# Editing a nanobody against an EndoU nuclease

The target is a bacterial EndoU nuclease family protein from Anoxybacillus amylolyticus.

Target sequence: MFPKHMGEGEIKNLIMESVEKGKIRTKHPDGTMEYVYNPNKYGISEMITVVSKDGIIRTSYPIKGSSAVTKK

Starting nanobody, numbered sequentially: QVQLVESGGGLVQAGDSLRLSCAASGRTDIIIAMAWFRQAPGKEREFVAAILIFPGGPYYADSVRGRFTISKDNAKNTVNLRMNSLKSEDTAIYYCAAMLPGFRLDVENEKDYNYWGQGTQVTVSS

This is the structural model for those sequences.
Amino acid sequence: MFPKHMGEGEIKNLIMESVEKGKIRTKHPDGTMEYVYNPNKYGISEMITVVSKDGIIRTSYPIKGSSAVTKK
Amino acid sequence: QVQLVESGGGLVQAGDSLRLSCAASGRTDIIIAMAWFRQAPGKEREFVAAILIFPGGPYYADSVRGRFTISKDNAKNTVNLRMNSLKSEDTAIYYCAAMLPGFRLDVENEKDYNYWGQGTQVTVSS
């Protein structure tokens, strides 16, 4: 879940940044790709963006930082 | 992080053929589509042709369908545009563009393309 103080435009821009500047960590057999990105802003140190084989972003979420503090 | 370099432009006669090439370098692993756009003097840039990395297409503007062929060479990260039966109205600067993953994908919309080449001039004299 992205921080509540981020507007929709800021979230979309960050997700696009994660695809452009992030690294493909995982390529699944069905063609789904996982991008890992360390934005170090908005309270997010690391995030995941999931892209289907047709190039569509399906989901994105923080995994490290203050926005992810409730996760173990 | 993606660089695109067009080549193959020049001056030709109406009825001639010409082949444009676009070489991609850098983060080519994140490209999902490549396209050609063109801009004639005094006109807005317009879509010409696109090719997808995944199955689907290719796509052509109505004005070039049947005359132009877009193809890709995956081994060289190169996309080609073969232009046959050239007309004076094909005179333009031709730009290569690359699309990254996004929330929606419209291969004909220039705003959906993230990286652009410098352009190569094609001039067709009658």

All structures and binding effects described here are computed rather than measured.

## The CDR3 loop

Problem: Is predicted binding diminished in the binder's G102R variant?

Solution: No, it is enhanced, and G102R is carried forward. Like the glycine, R102 forms backbone hydrogen bonds with target G55 and I57, although binder L105 loses contact with G55. These contacts leave the gain unexplained.

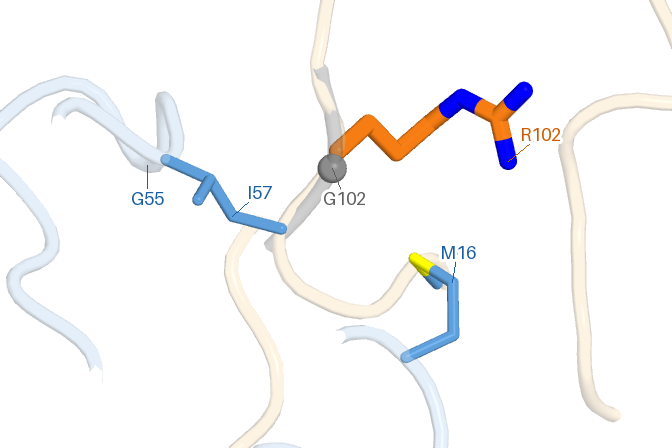
G102R near target M16, G55 and I57, with the old side chain gray, the new one orange and target residues blue. Dashes in these pictures mark polar contacts in a single prediction; a bond that most other predictions lack is treated as absent in the text.

Problem: True or false: with P101L, L105N and Y115I, the binder is predicted to bind less well than the running best.

Solution: True, far less well, and it cannot be placed reliably. Previously, P101 rested against target V19 and V51, L105 grazed D54 and I56, and Y115 hydrogen-bonded to E20. No single edit can be blamed.

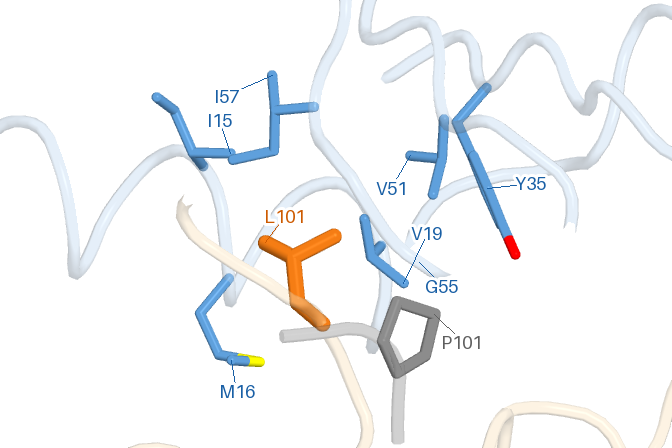
P101L near target I15, M16, V19, Y35, V51, G55 and I57.

## CDR1 and CDR2

Problem: How does I30K affect the computed favourability of binding?

Solution: It is essentially unaffected, so I30 stays. Isoleucine lay against target E20; lysine hydrogen-bonds to the backbone of V19, E20 and G22 and leans on Y35. Binder Y115 loses its hydrogen bond to E20, perhaps cancelling the benefit.

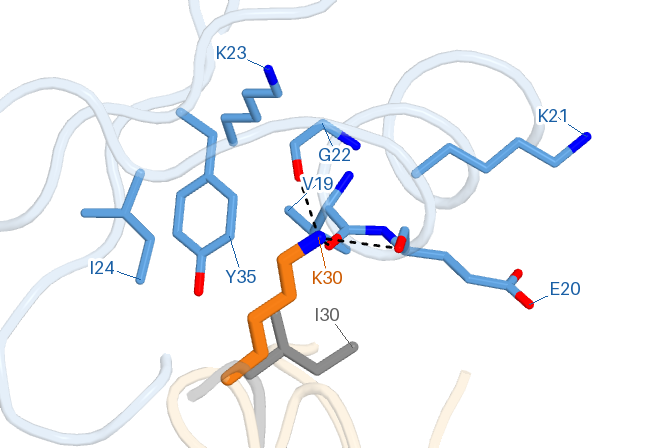
I30K beside target residues V19 through I24, and Y35.

Problem: What happens to predicted affinity when D29F is introduced?

Solution: It holds steady, and D29 remains. Both side chains contact target I24. Binder R27 gains contact with target K21 while binder I30 loses E20, possibly an even trade.

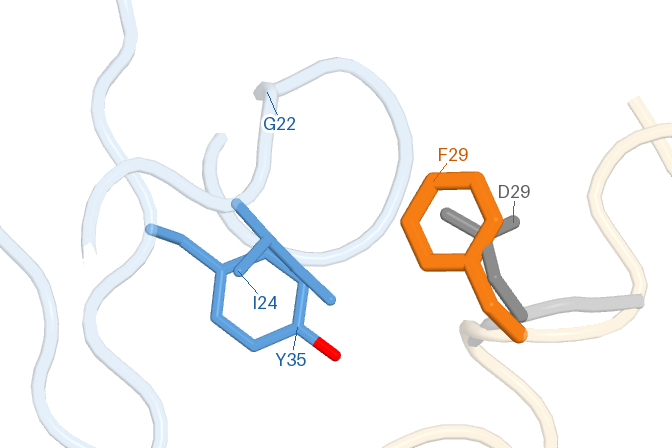
D29F near target G22, I24 and Y35.

Problem: If you tried L52R and F54S, what binding outcome would you anticipate?

Solution: An improvement is predicted, and both edits are kept. L52 had no consistent contact, whereas R52 brushes target D54, whose negative charge may suit it. F54 lay against target K53; the small, polar S54 hydrogen-bonds to that residue's backbone. Either edit could be responsible.

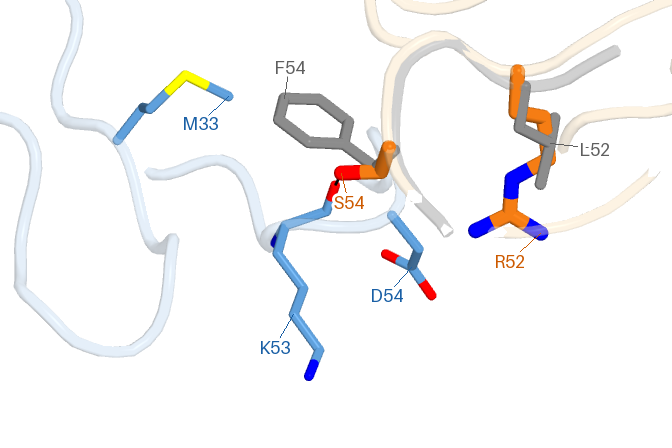
F54S and L52R near target M33, K53 and D54.

## The central patch and its edges

Problem: How would binding shift if the binder took on R52V, P101W and F103P?

Solution: It is predicted to weaken greatly, with no dependable bound arrangement. R52 only skimmed target D54, but P101 covered V19 and V51, and F103 covered K12, I15, M16 and I57. Disturbing this largely hydrophobic patch is a plausible cause.

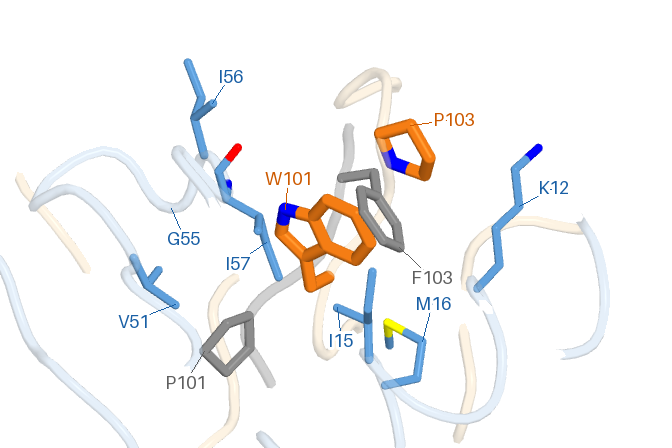
P101W and F103P near target K12, I15, M16, V51, G55, I56 and I57.

Problem: Is modelled binding diminished in the variant with D29L, I30K and D106N?

Solution: No, it is enhanced, and all three edits join the running best. K30 again trades contact with target E20 for hydrogen bonds to the V19, E20 and G22 backbone and contact with Y35. Binder R27 and Y115 lose their hydrogen bonds to G22 and E20, respectively. Position 29 still grazes target I24, and 106 has no stable contact before or after. Since I30K alone was neutral earlier, removing the negative charges may matter, but this is not isolated.

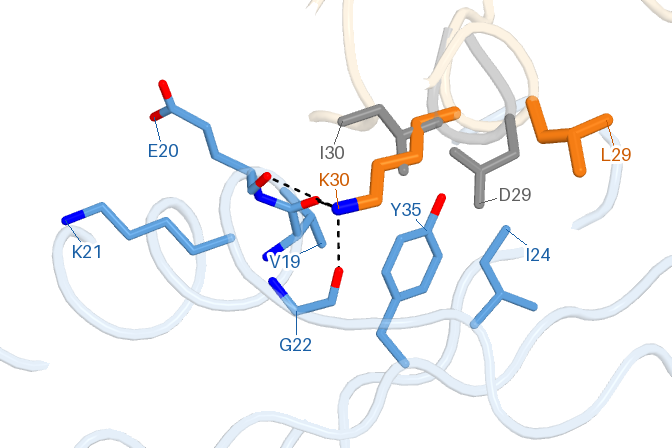
I30K and D29L near target V19, E20, K21, G22, I24 and Y35.

Problem: True or false: with L29F, the binder is expected to bind less well than the running best.

Solution: True, so L29 stays. Phenylalanine presses on target I24, which leucine only brushed, yet it does not help, just as it did not help in place of aspartate. The contacts do not explain the decline.

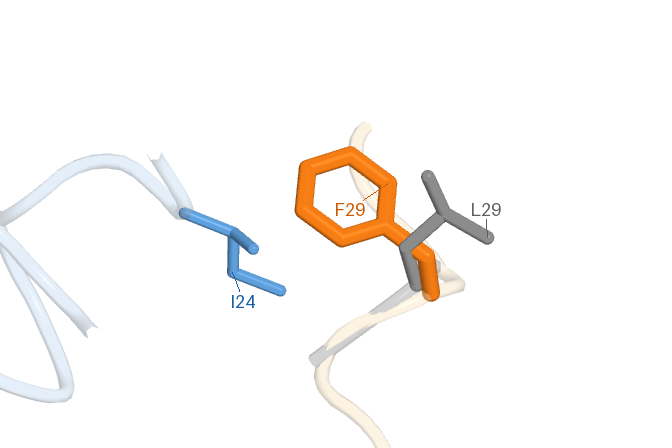
L29F beside target I24.

Problem: How is the computed favourability of binding affected by E108Y?

Solution: It barely changes, and E108 remains. Neither side chain touches the target consistently, so the new ring presumably has nothing to engage.

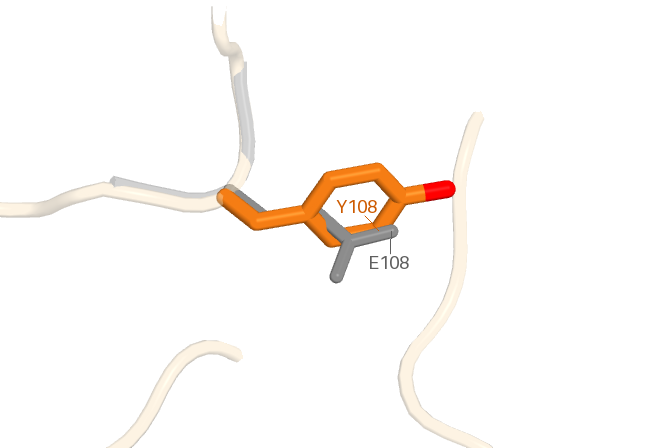
E108Y, with no target residue close enough to draw.

Problem: What happens to predicted affinity with K30Y, P101W and F103K?

Solution: It falls sharply, and no credible complex emerges. The edits remove the lysine that bonded to target V19, E20 and G22, the proline against V19 and V51, and the ring spanning K12, I15, M16 and I57. Any of these losses could matter.

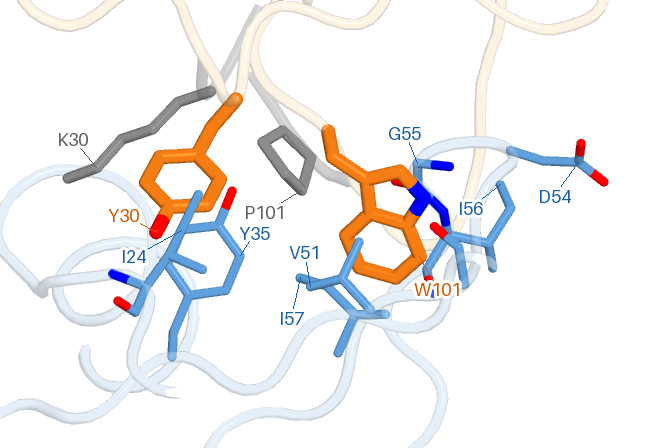
K30Y and P101W, laid onto the earlier design's pose, near target I24, Y35, V51, S52 and D54 through I57.

Problem: What would you anticipate for binding with K30Q, P101E and F103M?

Solution: A steep predicted decline, with the binder's position uncertain. The same contacts are at stake. Glutamine can still donate hydrogen bonds and methionine is still hydrophobic, but glutamate brings charge to the site beside target V19 and V51, which may be costly.

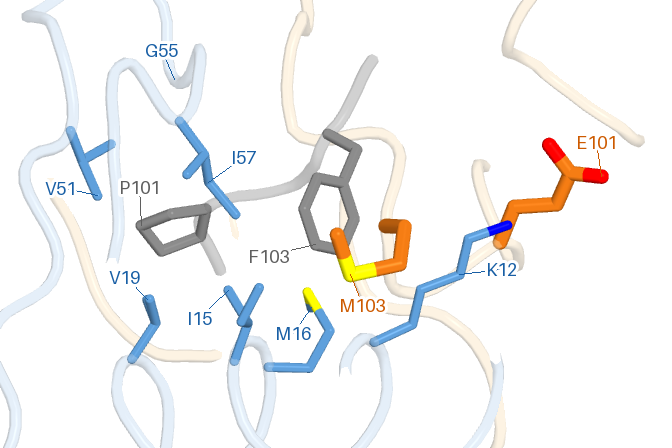
F103M and P101E near target K12, I15, M16, V19, V51, G55 and I57.

## The CDR1 and CDR2 flanks

Problem: How would predicted binding shift if the binder took on S54R?

Solution: It would probably not shift, so S54 stays. In this comparison, serine lightly touches target K53 and D54. Arginine approaches the similarly charged target K27, while binder R27 nears target K23. Any repulsion appears tolerable.

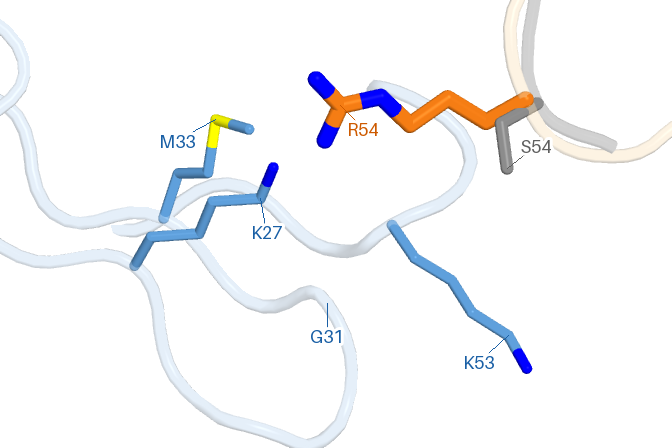
S54R near target K27, G31, M33 and K53.

Problem: Is predicted binding diminished by L29I, I32W and R102F together?

Solution: Yes, severely, and no trustworthy placement is found. L29 grazed target I24, I32 sat against G55, and R102 paired its backbone with G55 and I57. Bulky rings might crowd that pairing, though neither is tested alone.

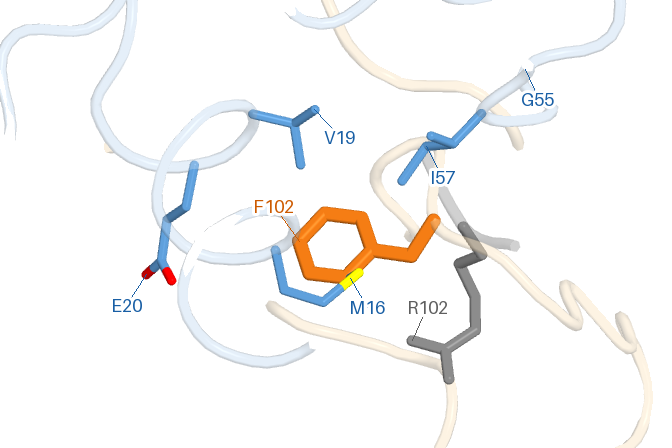
R102F, laid onto the earlier design's pose, near target M16, V19, E20, G55 and I57.

Problem: True or false: with K30F, S54T and P55G, modelled binding falls below that of the running best.

Solution: True, far below, leaving the bound arrangement unresolved. Binder S54 only skimmed target K53 and D54, and binder P55 had no lasting contact. K30 bonded to the target backbone, making its replacement a suspect, though glycine could also loosen CDR2.

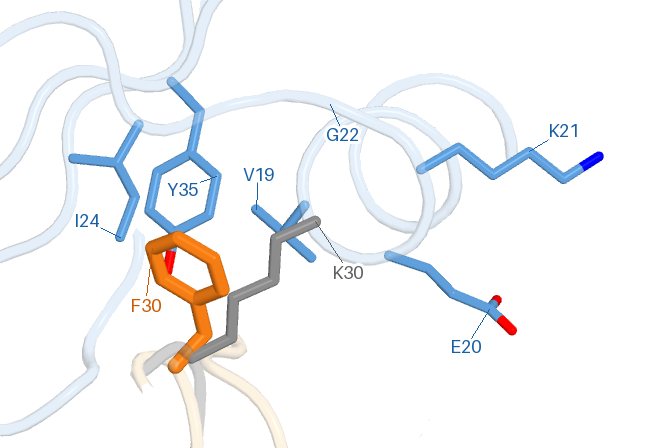
K30F, laid onto the earlier design's pose, near target V19, E20, K21, G22, I24 and Y35.

Problem: How do L29I, I32P and F103T affect the computed favourability of binding?

Solution: It drops greatly. T103 retains target I57 but gives up K12, I15 and M16. P32 still meets target G55, while position 29 moves from grazing I24 to grazing V19 and E20. Binder K30 loses its backbone hydrogen bonds and gains contact with M33; binder R27 bonds to the E20 backbone and touches K21. Both the reduced hydrophobic cover and the rearranged CDR1 may contribute.

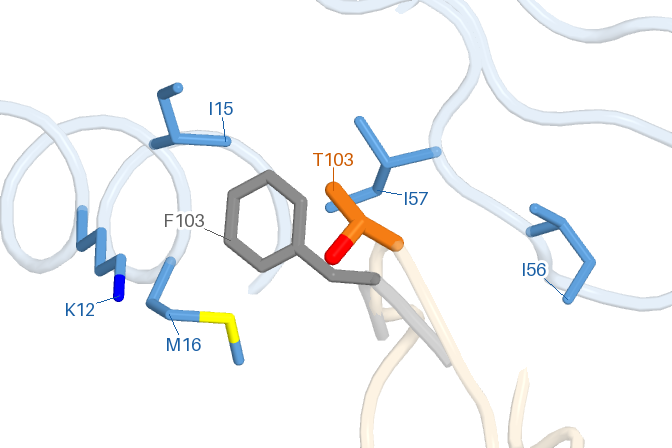
F103T near target K12, I15, M16, I56 and I57.

Problem: What happens to predicted affinity when K30F is introduced alone?

Solution: It falls steeply. The ring lies against target I24 and Y35 but cannot reproduce lysine's hydrogen bonds to V19, E20 and G22. Since isoleucine once did about as well as lysine, the ring's bulk or shape probably matters too.

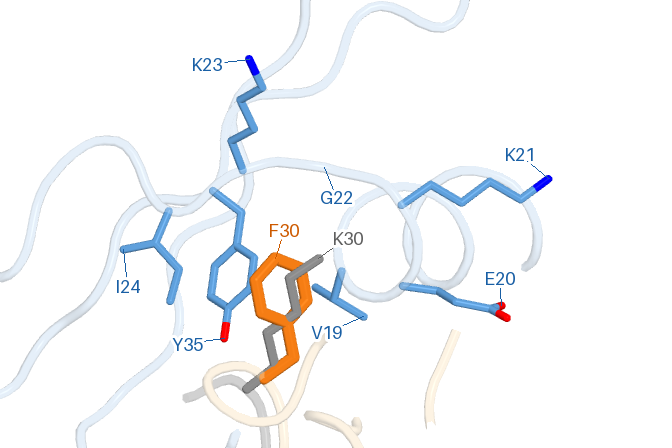
K30F beside target residues V19 through I24, and Y35.

Problem: If you tried R27E in the binder, what outcome would you anticipate?

Solution: An improvement in predicted binding, and R27E is kept. Arginine brushed target E20, K21 and G22; glutamate brushes only E20 and G22. Negative charge may better suit nearby target K21 and K23, although no salt bridge appears.

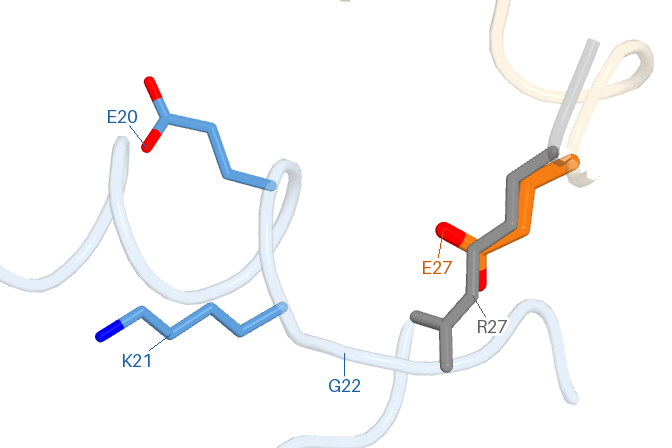
R27E near target E20, K21 and G22.

Problem: How would binding shift if the binder took on S54T?

Solution: It is expected to stay about level, so S54 remains. Here serine hydrogen-bonds to the target K53 backbone, while threonine merely grazes K53 and D54. That bond appears dispensable.

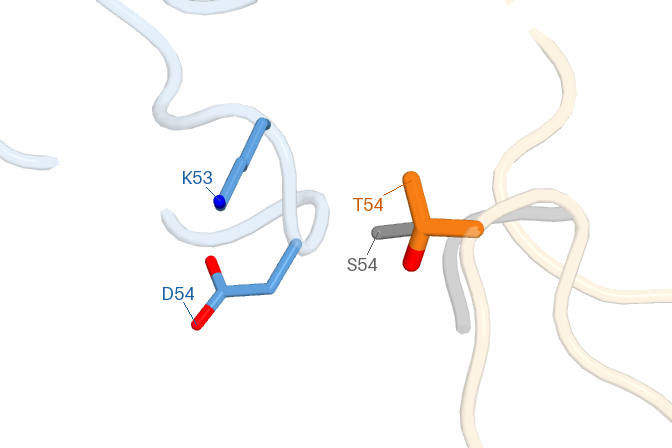
S54T near target K53 and D54.

## What the target wants

The overall best design carries R27E, D29L, I30K, L52R, F54S, G102R and D106N. It is predicted to bind far better than the start, with a confidently modelled interface.

Final sequence: QVQLVESGGGLVQAGDSLRLSCAASGETLKIIAMAWFRQAPGKEREFVAAIRISPGGPYYADSVRGRFTISKDNAKNTVNLRMNSLKSEDTAIYYCAAMLPRFRLNVENEKDYNYWGQGTQVTVSS

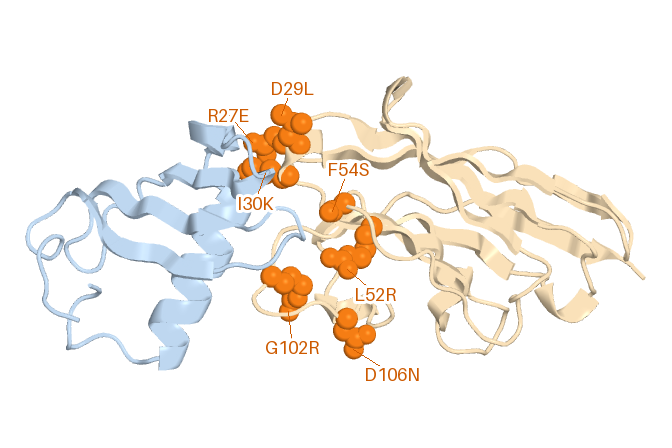
The final complex, with the target pale blue, the binder pale orange and side chains differing from the start as orange spheres.

The predictions favor a largely hydrophobic CDR3 core: P101 against target V19, Y35 and V51, and F103 across K12, I15, M16 and I57. Between them, R102 pairs its backbone with target G55 and I57 and, in the final model, rests on M16. Binder I32, L100 and L105 add nonpolar side chains against target G55, E20 and I56, respectively.

In CDR1, they favor lysine at 30 to reach the target backbone at V19, E20 and G22, leucine over phenylalanine at 29, and glutamate over arginine at 27. In CDR2, R52 and S54 hydrogen-bond to the backbone of target D54 and K53, respectively, though binder position 54 also accepts threonine or arginine.

The predictions argue against phenylalanine at 30 and against disturbing P101 or F103. Every candidate replacing either core residue fares far worse, although always alongside other edits.